Mutating a nanobody against the flagellar protein FlgN

The target is the flagellar protein FlgN from Bdellovibrionales, or possibly one domain of it.

Target sequence: MTRIVQLLQQKNHYLEKFFSLNESELLGFKQGRFDSLEYFYQTREKILEQLRYIDGQLAKTQEDLPIEERPHRDIREEVMNHLAMKDQYVREILNQDLQILACIEEAKSAIIRELQEVRRSKRAVSGYKSKPMNHRLNEEA

Starting nanobody, numbered sequentially rather than by an antibody scheme: QVQLVESGGGLVQVGGSLRLSCVVSGSIFRLNNVGWYRQAPGKRREMVADITNNGSTKYAGSVKGRFTISRDNAKKTSYLQMNNVKPEDTGVYYCRLYGSTDYWGQGTQVTVSS

Co-folded model of the target and the binder:
């Protein structure tokens, strides 16, 4: 009973760490800076390990809960509040991850465009070699 | 690295008004509850007002009807409006950010003079 509330509080604490890490790194990603990307993912993985451990402990505690441990209204309300907070953090983290992915894809696309510009310049200078002819195939679409 | 900074304290006459502010660094403000507490010399720290992350409020009986707690998520700020202050309102006022976390500010002094 008290153990379950403590574990739910711990879970929300680690979700807040996950959210805060994403928020702080996302500022740099939006500016095109990715110099700490490996550290970012390593830290996220450590937080996920803690969340998996806490979920395992929750499952064990629920299996071992005595039948007479039906939660009083106050305890049930506290559990519901922690679950609502968890749901809100999960939604916020999913939104952050979409933004992070968008930043990474924009950076990749910018690099790809730059490489293609260099290839077009080399082909124009070197003479007859033309760009790939995929445009011919796409005129049916 | 979350910081809570209270401001707006000072000297106020009996029956007067004062507005306290608590500015929180970070977007976790929006996801957590805010409490205002006070501590008079020689007394325990006591809850004054509370506002949840979804806007629900609670007040200590001694301040109900005189104090109003509010929050502005865009400014990451909670306000405590203190009206019709009494000598027993004298003390150090603290803001608390709690829920997934539990952070306290350093406090701001409120002194009610006759």
């Amino acid at each position: 009973m008290t153990r379950i509330v403590q574990l739910l509080q711990q879970k929300n604490h680690y979700l807040e760490k996950f959210f805060s890490l994403n928020e702080s790194e996302l500022l740099g990603f939006k500016q095109g800076r990715f110099d700490s990307l490996e550290y970012f993912y390593q830290t996220r993985e450590k937080i996920l390990e803690q969340l998996r451990y806490i979920d395992g402990q929750l499952a064990k505690t629920q299996e071992d809960l005595p039948i007479e441990e039906r939660p009083h209204r106050d305890i049930r309300e506290e559990v519901m509040n922690h679950l609502a907070m968890k749901d809100q953090y999960v939604r916020e983290i999913l939104n952050q991850d979409l933004q992070i992915l968008a930043c990474i894809e924009e950076a990749k696309s910018a690099i790809i465009r730059e490489l293609q510009e260099v290839r077009r310049s080399k082909r124009a200078v070197s003479g007859y070699k033309s760009k790939p002819m995929n445009h011919r195939l796409n005129e049916e679409a | 690295q979350v910081q809570l900074v209270e401001s707006g304290g000072g000297l106020v006459q009996v029956g007067g008004s004062l507005r306290l502010s608590c500015v929180v660094s970070g977007s976790i403000f929006r996801l957590n509850n805010v409490g205002w507490y006070r501590q008079a010399p020689g007394k325990r720290r006591e809850m004054v007002a509370d506002i949840t992350n979804n806007g629900s409020t609670k007040y200590a009986g001694s301040v109900k009807g005189r104090f109003t707690i509010s929050r502005d998520n865009a400014k990451k700020t909670s306000y405590l409006q203190m009206n019709n202050v009494k000598p027993e309102d004298t003390g150090v006022y603290y803001c608390r950010l709690y829920g997934s976390t539990d952070y306290w500010g350093q406090g701001t002094q409120v002194t009610v003079s006759s």

All structures and binding outcomes described here are computed predictions, not measurements.

1. Say we engineer T to K at position 52, in the binder's CDR2. Is the prediction a gain, a loss, or no real change in binding? A gain. T52 has no steady contact with the target, and the longer K52 only grazes the target's N81. Elsewhere, the binder's S100 picks up a hydrogen bond to the target's E16. Lysine may suit a surface with many acidic residues, but the contacts at position 52 do little to explain the gain. This variant becomes the baseline, the best design so far.

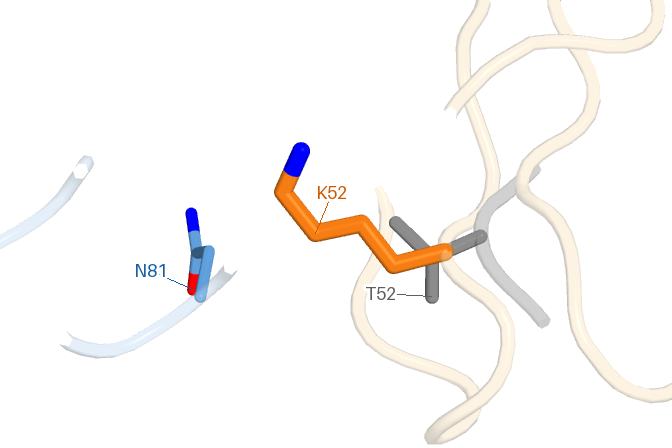
T to K at binder position 52 beside the target's N81, with the old side chain gray, the new one orange and target residues blue. Each close-up shows one of several predicted models, with close polar atoms joined by dashes; the text goes by what most predictions agree on, which may be fewer bonds.

2. Is the variant with I to R at position 28, in CDR1, predicted to be the better binder? No, it is predicted to be far worse. The binder's I28 rests against the target's E16 and F19, whereas the R28 variant cannot be placed reliably on the target. Arginine might seem a good partner for glutamate, but this spot probably needs a compact, nonpolar side chain against the aromatic ring. I28 stays.

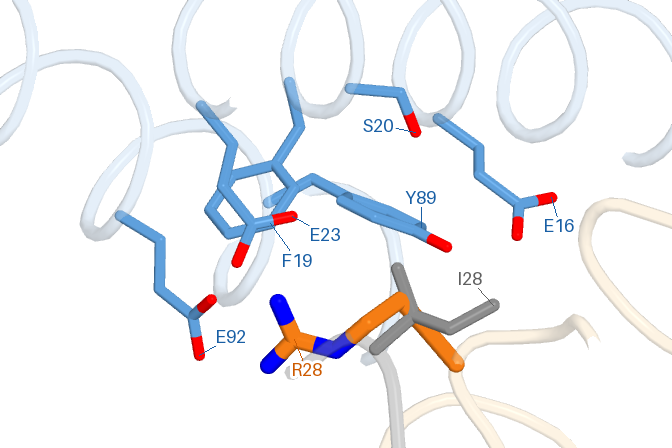
I to R at binder position 28, with the target's E16, F19, S20, E23, Y89 and E92.

3. Does predicted binding get worse or better with S to W at position 100, in CDR3? Much worse, most likely. The binder's S100 sits against the target's N12, E16 and Y89, hydrogen bonds to E16 and Y89, and bonds through its backbone to H13. With tryptophan, no dependable binding arrangement emerges. The likely reason is that a bulky ring cannot fit where a small hydroxyl is so closely surrounded. The baseline keeps S100.

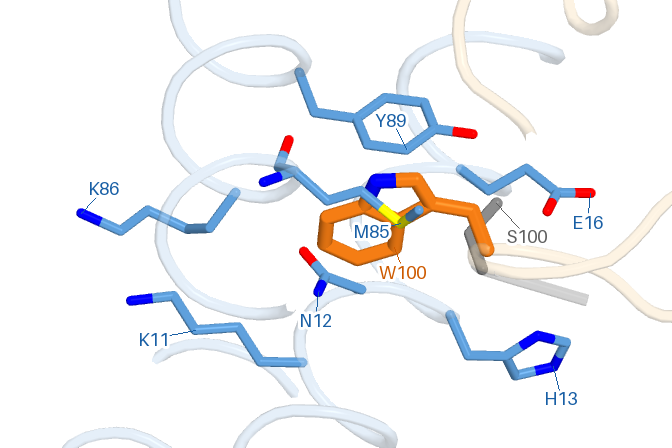
S to W at binder position 100, overlaid on the baseline's pose, with target residues including N12, H13, E16, M85 and Y89.

4. Suppose we put T to R at position 101, in CDR3. Should we expect a gain, a loss, or no real change? No real change is predicted. The binder's T101 touches the target's E16 and makes a backbone hydrogen bond to it. R101 lies against H13 and E16, but loses that bond and forms no salt bridge. The binder's S100 trades its backbone bond to the target's H13 for one to Q9, the binder's Y103 reaches E16, and its L31 slips off the target's F19. These shifts seem to cancel, and the baseline is unchanged.

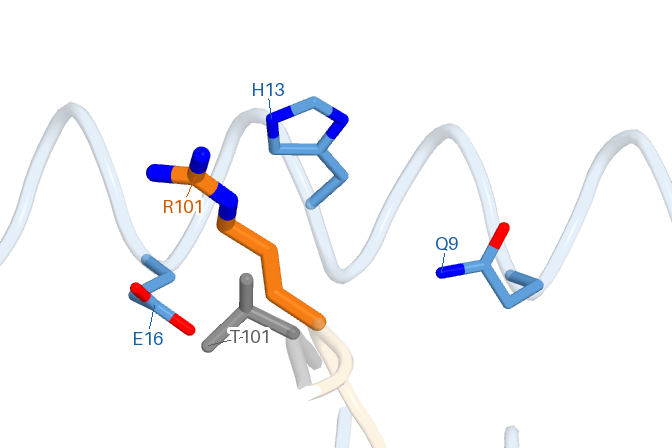
T to R at binder position 101, with the target's Q9, H13 and E16.

5. Does S to T at position 100 make for a better predicted binder? No, a worse one. T100 keeps the hydrogen bond to the target's E16 and touches N12, M85 and Y89, but serine's bonds to Y89 and H13 are gone. New hydrogen bonds from the binder's S27 backbone to the target's E23, and from its T101 to H13 and E16, do not make up the difference. Even an added methyl group appears to upset the fit here, so serine stays.

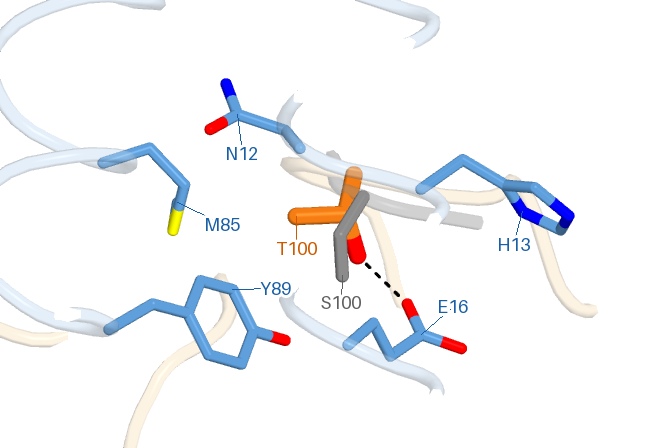
S to T at binder position 100, with the target's N12, H13, E16, M85 and Y89.

6. Is binding expected to get worse or better with L to I at position 31, in CDR1? Most likely neither. The binder's L31 lies against the target's F19, Q88, Y89 and E92, and isoleucine retains all but E92. In CDR3, T101 gains hydrogen bonds to the target's H13 and E16, while the S100 backbone switches from H13 to Q9. A nonpolar side chain of the same size seems to cover the aromatic patch about equally well. The baseline keeps leucine.

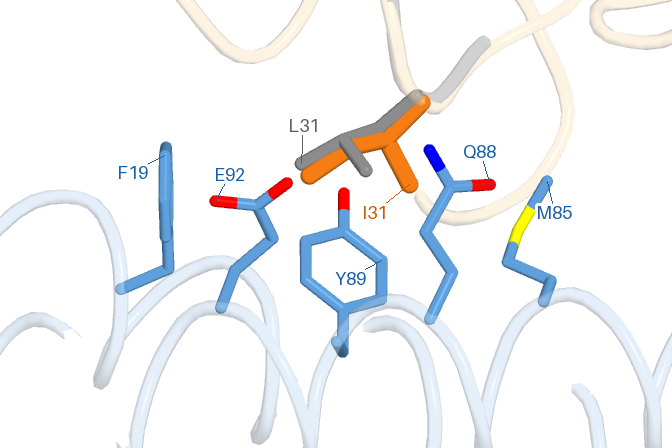
L to I at binder position 31, with the target's F19, M85, Q88, Y89 and E92.

7. Say we introduce S to H at position 100. Is that a predicted gain, a loss, or no real change? A large loss. Serine's close fit among the target's N12, H13, E16 and Y89 gives way to a complex whose arrangement is uncertain. Histidine can form hydrogen bonds, but its ring is much larger than a hydroxyl. Taken with tryptophan and threonine, this suggests that size is the limit. The mutation is dropped.

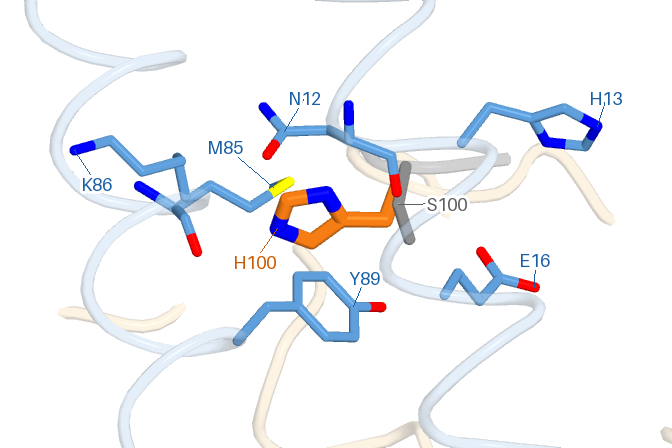
S to H at binder position 100, overlaid on the baseline's pose, with target residues including N12, H13, E16, M85 and Y89.

8. Is the variant with L to V at position 31 predicted to bind better? No, it is predicted to bind worse. V31 still meets the target's Q88 and Y89, but no longer reaches F19 or E92. Elsewhere, the binder's T101 gains a hydrogen bond to the target's H13 as S100 loses its own, and the binder's Y103 touches E16. Isoleucine gives up E92 at no evident cost, so valine is probably too short to span F19 and Y89. It is not carried forward.

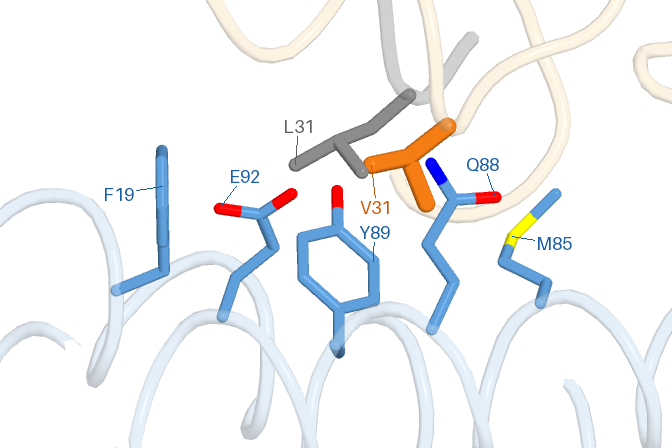
L to V at binder position 31, with the target's F19, M85, Q88, Y89 and E92.

9. Which way does predicted binding go with T to S at position 101? Better, most likely. S101 keeps threonine's backbone bond to the target's E16 and adds side-chain hydrogen bonds to H13 and E16. Next door, the binder's S100 gains a backbone bond to the target's Q9. Without the methyl group, the hydroxyl may settle more easily between its partners, although threonine makes similar bonds in some other variants. The baseline now carries K52 and S101.

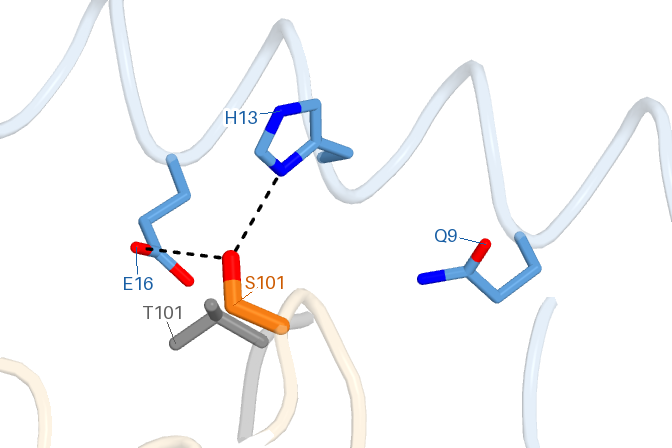
T to S at binder position 101, with the target's Q9, H13 and E16.

10. Suppose we make S to H at position 100 on this new baseline. Is a gain, a loss, or no real change predicted? A large loss. Here S100 touches the target's N12, E16 and Y89, with hydrogen bonds to E16, Y89 and, through its backbone, Q9. The histidine variant again has no trustworthy placement. A smaller neighbor at position 101 apparently makes no room for a ring, and S100 remains.

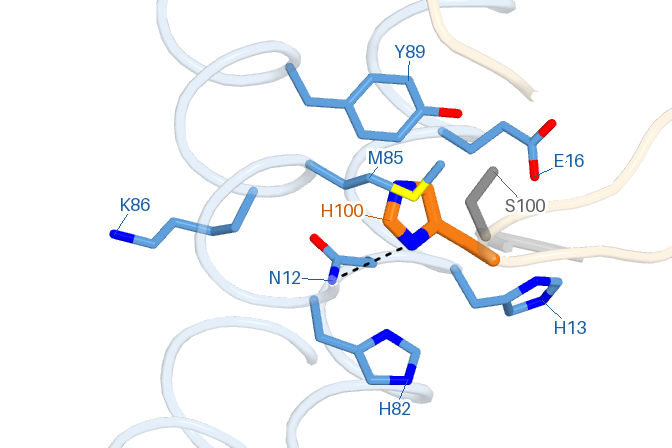
S to H at binder position 100, with target residues including N12, H13, E16, H82, M85 and Y89.

11. Would L to M at position 31 be predicted to improve the binder? Yes, it is predicted to be better. In this baseline L31 touches the target's F19, Y89 and E92. M31 keeps F19 and Y89 and lets go of E92, while the binder's N33 gains a hydrogen bond to the target's N81. Methionine is flexible, and its sulfur often sits well against aromatic rings, so it may fit this patch more comfortably. M31 joins K52 and S101 in the baseline.

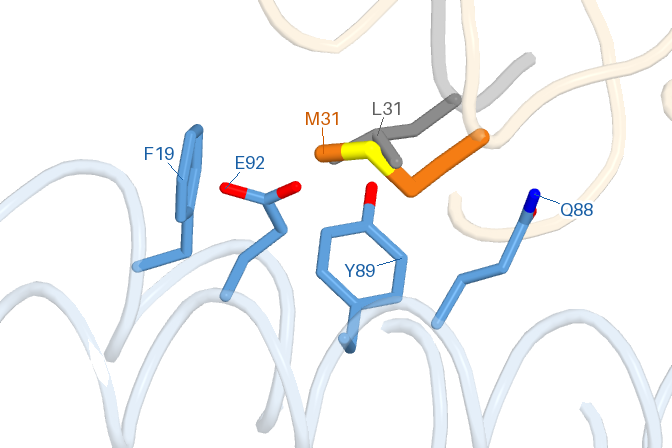
L to M at binder position 31, with the target's F19, Q88, Y89 and E92.

12. Does modelled binding get worse or better with M to Q at position 31? Far worse, most likely. M31 lies against the target's F19 and Y89, but with glutamine the binder finds no convincing position. The two side chains are similar in length, so the probable cause is a polar amide on a patch that prefers nonpolar contact. Methionine stays.

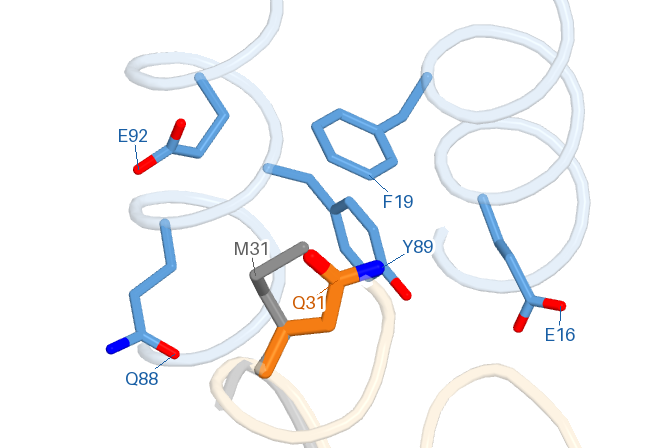
M to Q at binder position 31, overlaid on the baseline's pose, with the target's E16, F19, Q88, Y89 and E92.

13. Say we engineer N to R at position 53, in CDR2. Is the predicted result a gain, a loss, or no real change? A loss. The binder's N53 hydrogen bonds to the target's Q88. R53 does too, and it also touches A84 and M85 and bonds to the A84 backbone. The binder's S27 gains a backbone bond to the target's E23, but its N33 loses the bond to N81. The long side chain may displace CDR1 a little, though the contacts do not clearly explain the loss. N53 is retained.

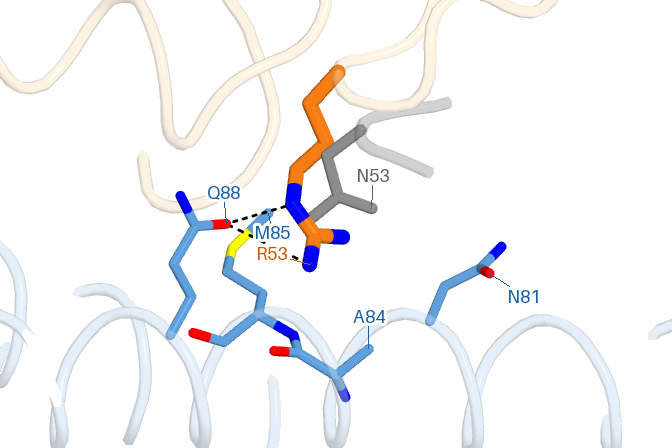
N to R at binder position 53, with the target's N81, A84, M85 and Q88.

14. Is the variant with S to Y at position 27, in CDR1, the better predicted binder? No, it is predicted to be worse. The binder's S27 touches the target's F19 and hydrogen bonds to E23. Y27 leans on both residues without making that bond. The binder's M31 reaches the target's E92, while N53 loses its bond to Q88. Extra bulk seems a poor exchange for a well-placed hydroxyl, and the baseline holds.

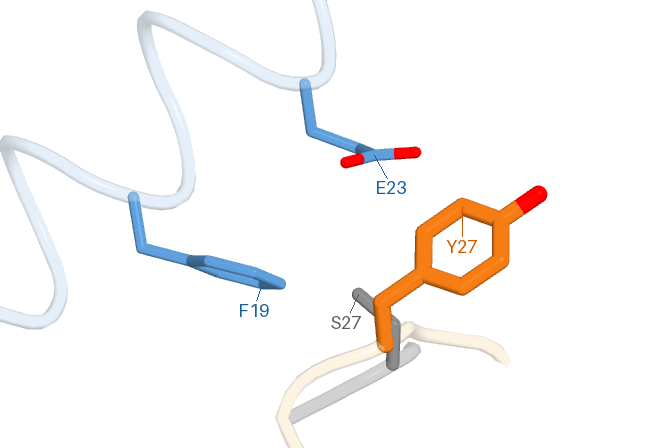
S to Y at binder position 27, with the target's F19 and E23.

15. Should we expect worse or better binding from S to M at position 27? Worse, most likely. M27 rests on the target's F19 and E23 but cannot donate serine's hydrogen bond to E23. The binder's M31 again reaches the target's E92. This time the bond between the binder's N53 and the target's Q88 survives, which points to the missing side-chain bond to E23 as the shared cost. S27 stays.

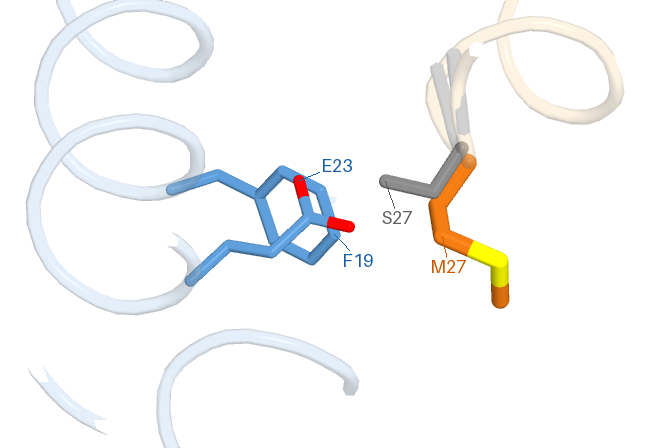
S to M at binder position 27, with the target's F19 and E23.

16. Suppose we put in S to E at position 27. Is a gain, a loss, or no real change predicted? A loss. E27 touches the target's F19 and E23 and bonds to E23 through its backbone, but serine's hydroxyl is replaced by a negative charge close to that glutamate. The binder's Y103 gains contact with the target's E16, while N33 and N53 lose their bonds to N81 and Q88. Repulsion probably adds to the cost of losing the side-chain bond, and the mutation is not kept.

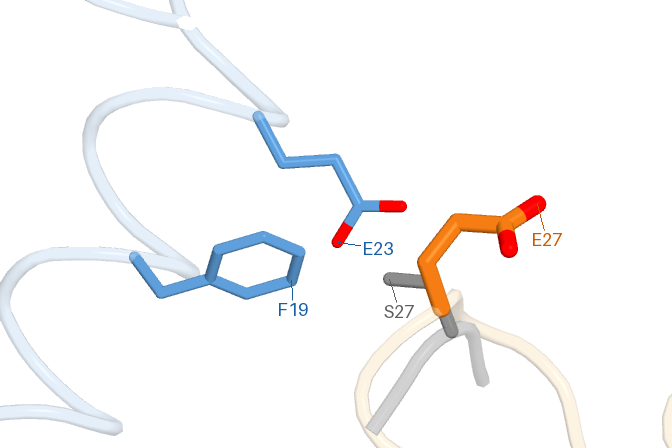
S to E at binder position 27, with the target's F19 and E23.

The best design overall is the baseline from step 11, which carries T to K at position 52, T to S at position 101 and L to M at position 31. It is predicted to bind far better than the starting nanobody, and its interface is modelled with confidence.

Final sequence: QVQLVESGGGLVQVGGSLRLSCVVSGSIFRMNNVGWYRQAPGKRREMVADIKNNGSTKYAGSVKGRFTISRDNAKKTSYLQMNNVKPEDTGVYYCRLYGSSDYWGQGTQVTVSS

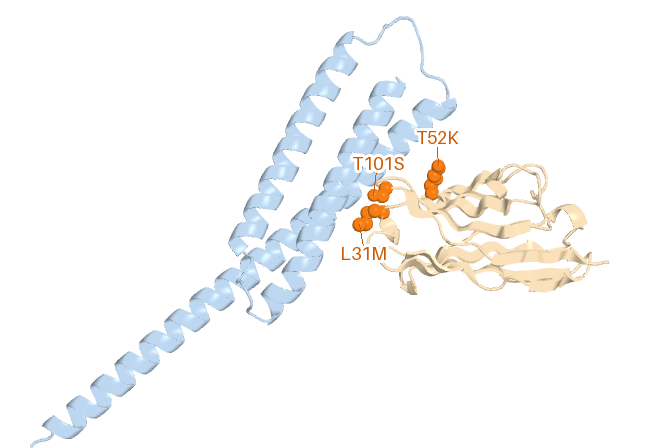
The whole final complex, with the target pale blue, the binder pale orange and the side chains that differ from the start as orange spheres.

The predictions favor a binder that combines nonpolar contact and small hydrogen-bonding side chains on FlgN's helices. In CDR1, I28 covers the target's E16 and F19, and position 31 spans F19 and Y89. Methionine does best at 31, followed by leucine or isoleucine, while valine seems too short. Arginine at 28 and glutamine at 31 are strongly disfavored.

Serine is favored at three binder positions: 27 against the target's E23, 100 among N12, H13, E16 and Y89, and 101 against H13 and E16. Avoid bulky or acidic side chains at 27, and anything larger than serine at 100, especially rings. In CDR2, lysine is preferred to threonine at 52 for unclear reasons, and asparagine to arginine at 53, opposite the target's Q88.

The final model also has salt bridges from the binder's R30 and K58 to the target's E92 and E77. The binder's N32, N33 and Y103 and its G99 backbone hydrogen bond to the target's Y89, N81, E16 and Q9, respectively. No step mutates these positions, so their importance is untested.